# Fitting a nanobody to a helical face of FliS

The target is FliS from an Opitutaceae bacterium, a chaperone that holds flagellin subunits before they are exported to build the flagellum. The binder is a nanobody, which meets its target mainly through three loops, CDR1, CDR2 and CDR3.

Target, FliS: MNHAHEFARIYQAQAVLTTNPGNLVLMLYDGATRFINQAIDADSESDETVRIQRMHTYIVKAQNILIELRANLDFNAGGDYARDLDRLYDYYIRRLMQANLQKSTEPLNEVIGLLGQLRSGWAEMLLKQSANEPVCSVA

Starting nanobody: QVQLVESGGGLVRTGGSLRLSCAASGSISGFNGFKWYRQAPGLQREWIATILKFELPEYASSVEGRFTGSRENEETVYLYLNNLEPEDTAVYYCEVEILKTGASYWGQGTQVTVSS

Computed backbone of the complex, before any changes:
């Protein structure tokens, strides 16, 4: 790891989020992740009826966030990028359905990992946008 | 275009409470988030809350537990300010961000003054 990665850790997404919180896309990704984690936590419930009901509830809440993210894509402005995101969101929704039908946590852990990667990319893009201010600090 | 109007500011004593409101002109298309900011004299504007419909609470650590946001309808949100301290003295602004376009609209602000 060279100095570029150490520099990225100083300005990593979490630091940007603490100085510029409230980005709607990041909040929706975080919300979906929290609901999926609650579904995973529900798997440890010893009462089978409670376990099934709690997993269903949280999986559906996560799916609803992904559905909202899809509904607000701008395919005219976003072109192929928006179509790629739409396909990713569709895959996540389908994997969450498989987890719900099987009451299995493996697809839940997969989707959390994929959402995390997507979130990191979005946060990095937002950081780069703010760094394009006209003031040159590199001198 | 959307215009926002904040109201409900005023002068209160330490420990007091206020309810701020933010109302948008006309209908807002698409998914959106209402955000509250404040700016104390001589300081930078500080984000303090975001109000979404999914019950995803997000507050700055400086106000968490004391301030509560709620959404009355698609065009109006409230911010309940409780246990106010002199450090909460600021102009409070609301902003709405439209998810699909990234467009933002701001209000002109409402003054909150907390006296000892």
């Amino acid at each position: 790891m060279n100095h570029a990665h150490e520099f990225a850790r100083i300005y990593q997404a979490q630091a940007v989020l603490t100085t510029n919180p409230g980005n709607l896309v990041l909040m929706l990704y975080d919300g979906a992740t929290r609901f999926i984690n609650q579904a995973i936590d529900a798997d440890s419930e010893s009462d089978e009826t409670v376990r099934i009901q709690r997993m269903h509830t949280y999986i559906v809440k996560a799916q609803n966030i992904l559905i909202e993210l899809r509904a607000n894509l701008d395919f005219n402005a976003g072109g192929d990028y928006a179509r790629d995101l739409d396909r990713l969101y569709d895959y996540y929704i389908r994997r969450l359905m498989q987890a719900n039908l099987q009451k299995s946590t493996e697809p839940l852990n997969e989707v959390i990992g994929l959402l995390g990667q997507l979130r990191s990319g979005w946060a990095e893009m937002l950081l780069k946008q703010s760094a394009n201010e006209p003031v040159c600090s590199v001198a | 275009q959307v215009q926002l109007v904040e109201s409900g500011g005023g002068l209160v004593r330490t420990g007091g409470s206020l309810r701020l409101s933010c109302a948008a002109s006309g209908s807002i298309s698409g998914f959106n988030g209402f955000k509250w900011y404040r700016q104390a004299p001589g300081l930078q504007r500080e984000w303090i809350a975001t109000i979404l419909k999914f019950e995803l609470p997000e507050y700055a650590s400086s106000v968490e537990g004391r301030f509560t946001g709620s959404r009355e309808n698609e065009e109006t949100v409230y911010l309940y300010l409780n246990n106010l301290e002199p450090e909460d003295t600021a102009v409070y602004y609301c902003e709405v961000e439209i998810l699909k376009t990234g467009a933002s609209y701001w209000g002109q602000g409402t003054q909150v003054t907390v006296s000892s």

Residues are numbered sequentially along each chain, so the nanobody numbers do not follow an antibody scheme.

The chemical problem is a mixed surface. The target's helices offer greasy side chains, L24, M27, L28, I65 and L69, but charged and polar ones sit among them: R34, E68, N72 and, in a nearby loop, D74. A binder must cover the grease without stranding the charges. In the starting pose, the nanobody's F31 and F54 both lay on L28 and E68, K53 formed a salt bridge with E68, and L99 and K100 in CDR3 reached N72.

Poses and binding effects alike are a structure prediction model's estimates, plausible perhaps, but not laboratory measurements. Each candidate below carried one or more swaps in the parent sequence, meaning the best design so far. A candidate predicted to bind better became the new parent; otherwise the parent stayed as it was.

## The tip of CDR1

The first candidate carried F31Y, in CDR1. It was predicted to strengthen binding, and became the parent sequence. F31 had packed on the target's L28 and E68, with its backbone hydrogen-bonded to N72. In the shifted pose, the backbone of Y31 bonded to E68 instead. Nearby, the binder's N32 settled on L28 and its E55 formed a salt bridge with R34, while K35 and W47 let go of G22. Tyrosine keeps the aromatic ring and adds a polar hydroxyl, which probably suits a patch that is part greasy, part polar.

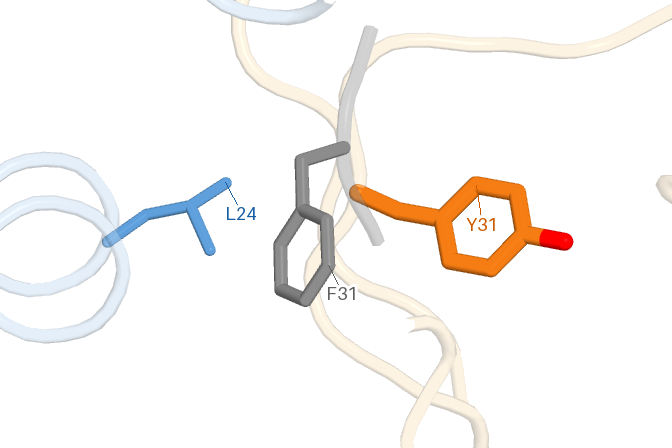
F31Y in CDR1, with the old binder laid onto the new pose; the old side chain is gray, the new one orange and the target's L24 blue. Dashes in these pictures mark polar contacts in a single prediction; only those that persist from model to model count as bonds in the text.

## CDR2 and CDR3 over the helices

The next candidate combined T50V + F54T in CDR2 with K100R in CDR3. Predicted binding was much weaker. In the parent, F54 covered L28, N64, I65 and E68, K100 lay against N72, and T50 had no lasting contact. The model found no reliable placement for the variant, so its new contacts cannot be read. Trading a large aromatic ring for small threonine may have uncovered grease, but three swaps together cannot be told apart.

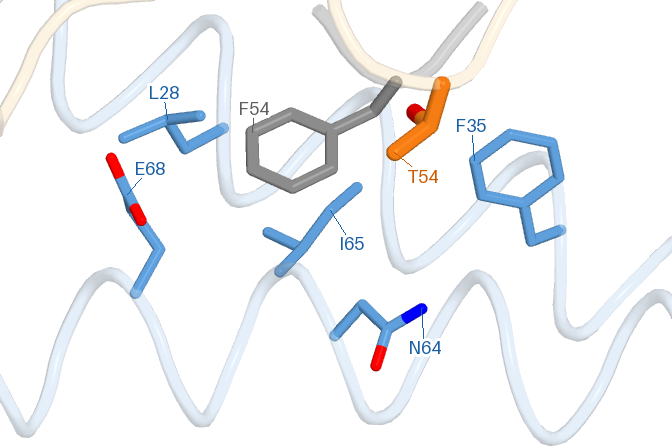
F54T laid onto the parent's pose, near the target's L28, F35, N64, I65 and E68.

G30D + E97Y + L99R came next, one swap in CDR1 and two in CDR3. By the model, this candidate was far less likely to bind. The backbone of G30 had bonded to E68, E97 had packed on L24, and L99 had nestled among L24, L28 and N72. None of these contacts could be confirmed afterwards. Arginine would put a charge where leucine had met other leucines, a likely cost, though the share of each swap is unknown.

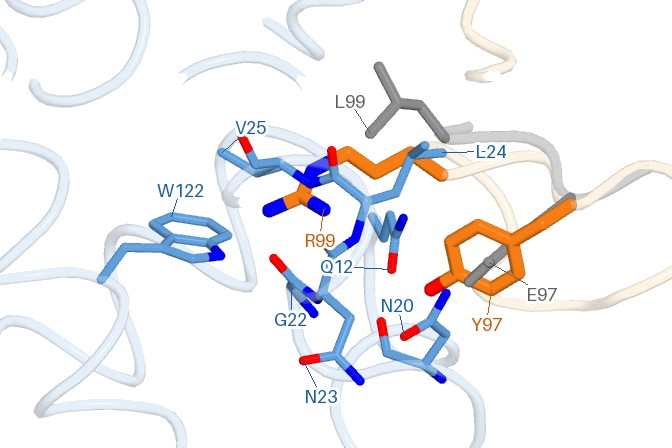
E97Y and L99R laid onto the parent's pose, near target residues including N23, L24, V25 and W122.

E97N then changed a single CDR3 residue. The predicted effect was strongly negative. E97 had rested against the target's L24, and with asparagine the model could no longer dock the nanobody with confidence. Asparagine is shorter than glutamate and carries no charge, so lost reach or lost charge may be to blame. The packing contact alone does not say which.

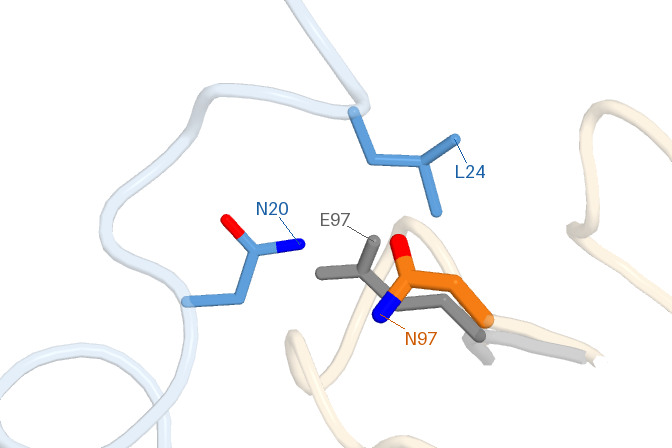
E97N laid onto the parent's pose, near the target's N20 and L24.

F54T was also tried by itself. It was predicted to be highly deleterious. With the other CDR2 and CDR3 swaps absent, the loss could be tied to this position: F54 had spread over L28, N64, I65 and E68, and threonine left no dependable pose. The simplest inference is that threonine was too small to replace the ring in this parent.

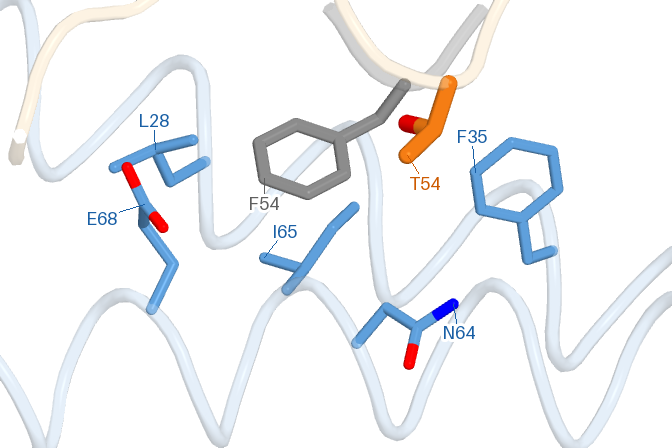
F54T laid onto the parent's pose, near the target's L28, F35, N64, I65 and E68.

G30A + L99G + A103N touched CDR1 once and CDR3 twice. Predicted binding dropped sharply. L99 had packed on L24, L28 and N72, and the backbone of G30 had bonded to E68, while A103 had no steady partner on the target. The complex could not be placed reliably. Glycine has no side chain with which to cover the two target leucines, which may explain part of the loss, but the swaps were not separated.

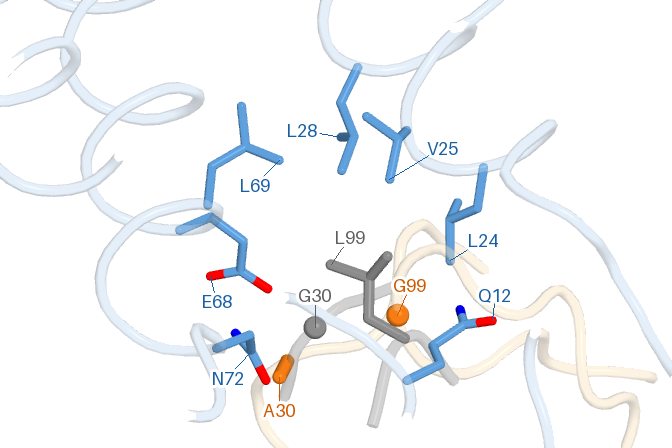
G30A and L99G laid onto the parent's pose, near target residues including L24, L28, E68 and N72.

F54L offered a gentler change at position 54, one greasy side chain for another. Even so, the model predicted much weaker binding. The contacts at stake were again those of F54 with L28, N64, I65 and E68, and again no trustworthy pose emerged. Leucine is hydrophobic but smaller and not aromatic, so greasiness alone was apparently not enough here.

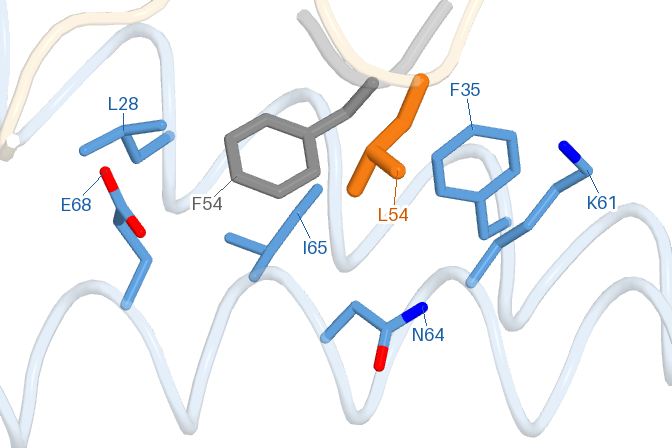
F54L laid onto the parent's pose, near the target's L28, K61, N64, I65 and E68.

## The outer part of CDR2

L56E replaced a greasy CDR2 residue with a charged one. It was predicted to be beneficial, and was carried forward. In the parent, L56 had no lasting contact with the target, and E56 had none either, although the pose shifted. No direct contact explains the gain. One possibility is that a charged side chain is simply more at ease than leucine where no target residue covers it.

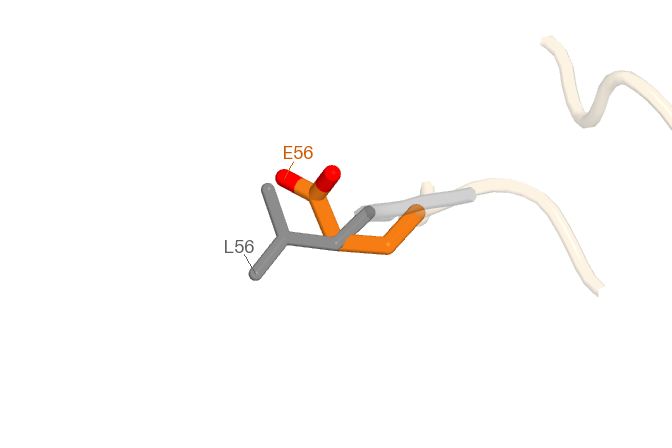
L56E in CDR2, where no target residue is close enough to be drawn.

F54T + E58S + K100R was built on that new parent. Predicted binding was again far weaker. F54 had still covered L28, N64, I65 and E68, and K100 had packed on N72, whereas E58 had no steady contact. The model gave no clear pose for the variant. Loss of the ring at position 54 fits the earlier F54T result, but this combination does not prove it.

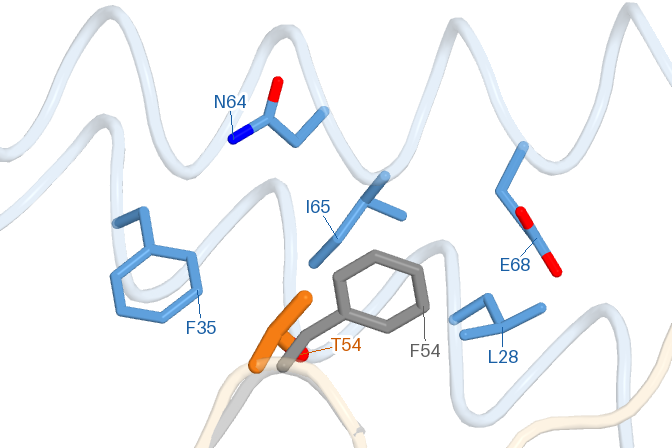
F54T laid onto the parent's pose, near the target's L28, F35, N64, I65 and E68.

F54M + K100P + G102Q changed CDR2 once and CDR3 twice. The candidate was much less likely to bind, by the model. This time there were contacts to read, but in a different pose: M54 lay on the target's Y91 and R94, P100 packed on L118, G121, W122 and M125 with its backbone bonded to Y81, and Q102 also met Y81. The parent's F54 and K100 contacts were gone. Losing the aromatic ring and the lysine's charge together may have loosened the original arrangement.

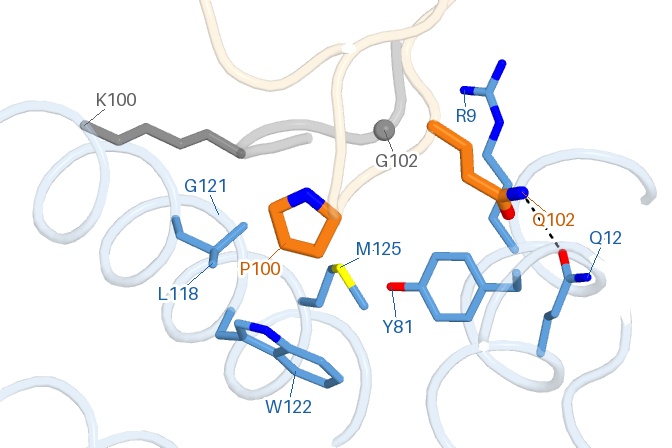
K100P and G102Q, with the old binder laid onto the new pose, near target residues including Y81, L118, W122 and M125.

S29T + Y31R + K53I spanned CDR1 and CDR2. It was predicted to weaken binding severely. The parent had a salt bridge from K53 to E68 and a backbone hydrogen bond from Y31 to the same glutamate, while S29 only grazed E68 and N72. No firm pose replaced them. Isoleucine cannot form a salt bridge, so E68 probably lost a partner, though the other swaps may have mattered as much.

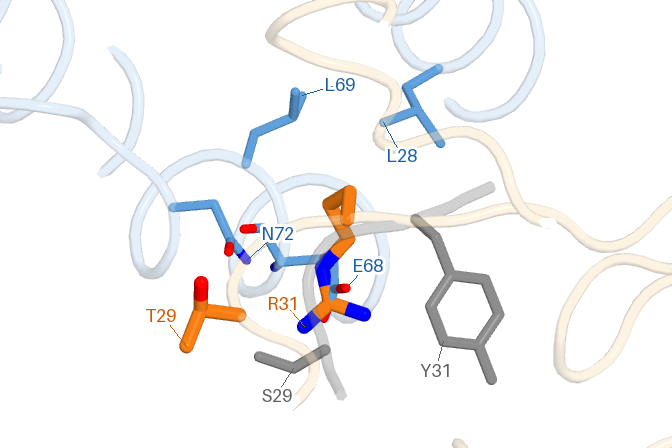
S29T and Y31R laid onto the parent's pose, near the target's L28, E68, L69 and N72.

## Where CDR1 meets CDR2

G33A + F54T + E58S joined a CDR1 swap to two in CDR2. Predicted binding was stronger, and this candidate became the parent. A33 now packed on L24, where G33 had touched nothing steadily. T54 kept only I65 from the broad contact of F54, and S58, like E58, had no lasting contact. The pose shifted so that Y31 packed on L24, L28 and E68, while N32 moved off the leucines and G30 lost its bond to E68.

Threonine had failed at position 54 by itself, so its surroundings evidently matter. Perhaps Y31 and A33 now covered grease that the phenylalanine used to cover, but no candidate isolated G33A or E58S.

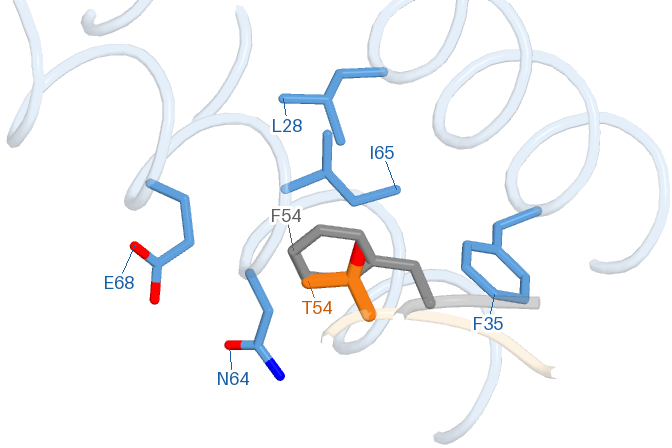
F54T in CDR2, near the target's L28, F35, N64, I65 and E68.

## The CDR3 rim near N72 and D74

K100R swapped one positive charge for another. It was predicted to be neutral, and the parent was kept. K100 had packed on N72 and D74. In a shifted pose, R100 still packed on N72 and its side chain bonded to the backbone of A71, but contact with D74 was lost. Similar charge and length plausibly explain the even result.

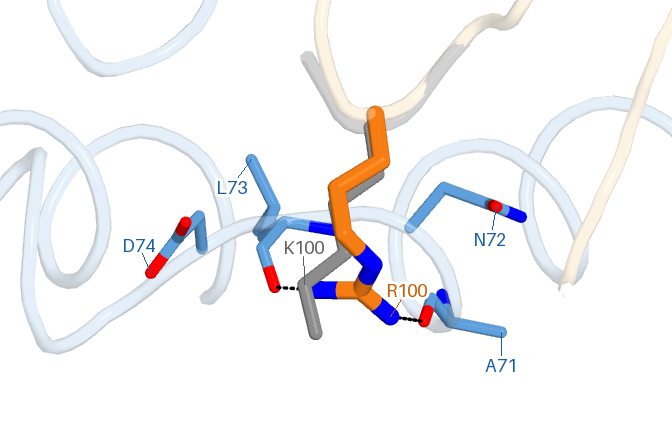
K100R in CDR3, near the target's A71, N72, L73 and D74.

T54L + E97Y + K100L placed larger or greasier side chains at three contact points. The predicted effect was strongly negative. In the parent, T54 packed on I65, the side chain of E97 bonded to the backbone of L24, and K100 met N72 and D74. None of this survived in a believable pose. Leucine cannot offer lysine's charge to D74, one likely cost among several.

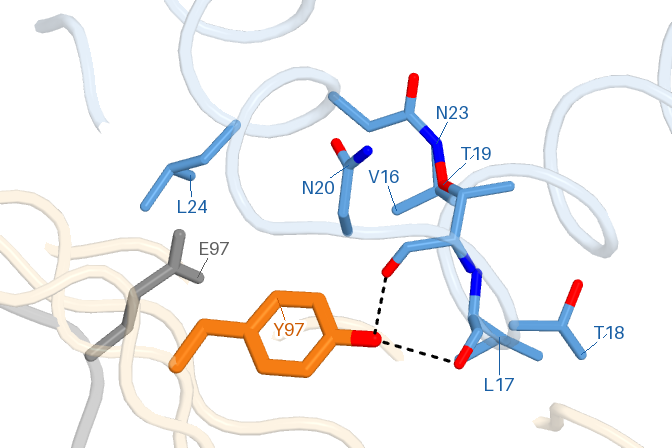
E97Y in CDR3, near target residues including T19, N20, N23 and L24.

## CDR1 against L24, E68 and N72

G30I put a bulky side chain beside Y31. Predicted binding was far weaker. G30 had made only a glancing contact with N72, and I30 gained nothing steady. The damage appeared next door: Y31 lost L24 and its backbone bond to N72, and A33 lost L24. New contacts, S29 with E68, Y31 with I65 and L52 with L24, did not make up for this in the prediction. Isoleucine's bulk probably displaced its neighbors.

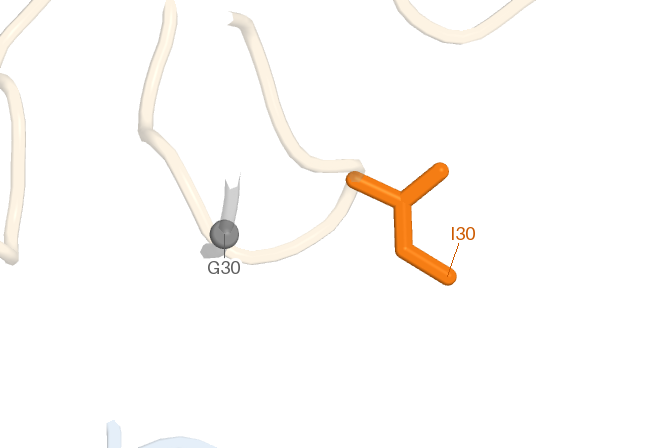
G30I in CDR1, with the old binder laid onto the new pose; no target residue is close enough to be drawn.

Y31R + E97P + K100V altered CDR1 and CDR3 together. The model judged it highly deleterious. Y31 had packed on L24, L28 and E68, E97 had held the backbone of L24, and K100 had met N72 and D74. No secure pose remained. Proline cannot make the side-chain hydrogen bond that glutamate made, but each of the three swaps could have contributed.

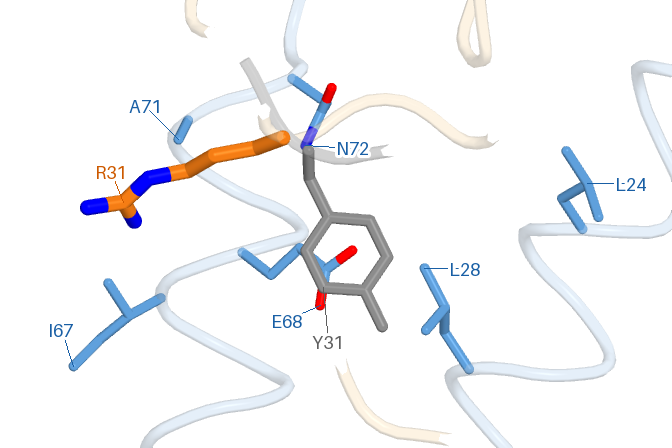
Y31R in CDR1, near target residues including L24, L28, E68 and N72.

Y31W kept an aromatic ring at position 31. Still, predicted binding fell steeply. The parent's Y31 packed on L24, L28 and E68, with its backbone bonded to N72, and tryptophan gave no pose that could be trusted. It is larger than tyrosine and lacks the hydroxyl; either difference might matter, and the contacts cannot separate them.

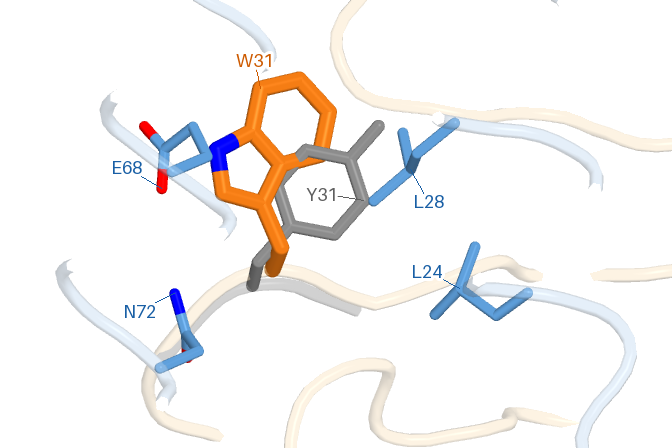
Y31W laid onto the parent's pose, near the target's L24, L28, E68 and N72.

The best design overall was therefore the parent carrying F31Y, G33A, F54T, L56E and E58S, with predicted binding much stronger than the starting nanobody's.

Final nanobody: QVQLVESGGGLVRTGGSLRLSCAASGSISGYNAFKWYRQAPGLQREWIATILKTEEPSYASSVEGRFTGSRENEETVYLYLNNLEPEDTAVYYCEVEILKTGASYWGQGTQVTVSS

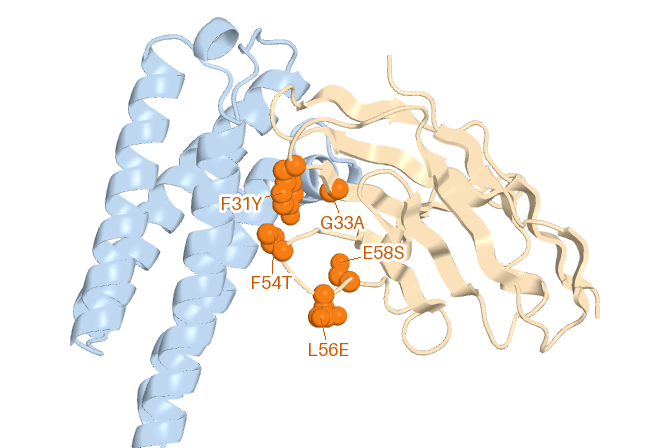
The whole final complex, with the target pale blue, the nanobody pale orange and the side chains that differ from the start as orange spheres.

## What this surface wants from a binder

The predictions favor tyrosine at position 31, where it meets L24, L28 and E68. Phenylalanine was worse and tryptophan much worse; arginine appeared only in losing combinations. Beside it, they favor keeping G30 small, since isoleucine alone was costly, and alanine at 33 comes with useful contact to L24, though its own effect was never isolated.

In CDR3, E97 is best kept: its side chain holds the backbone of L24, and asparagine alone was damaging. L99 covers L24, L28 and L69, so a greasy side chain looks right, although its replacements were tested only in groups. Position 100 suits a positive charge near D74, with lysine and arginine about equal; uncharged replacements lost, but always in company.

In CDR2, position 54 depends on context. Phenylalanine beat threonine and leucine in the earlier parent, yet threonine worked alongside A33 and S58. E55 is worth keeping for its salt bridge with R34, and glutamate is favored at 56 despite touching nothing. What the predictions warn against is bulk at position 30, and changing E97 or Y31 without a strong reason.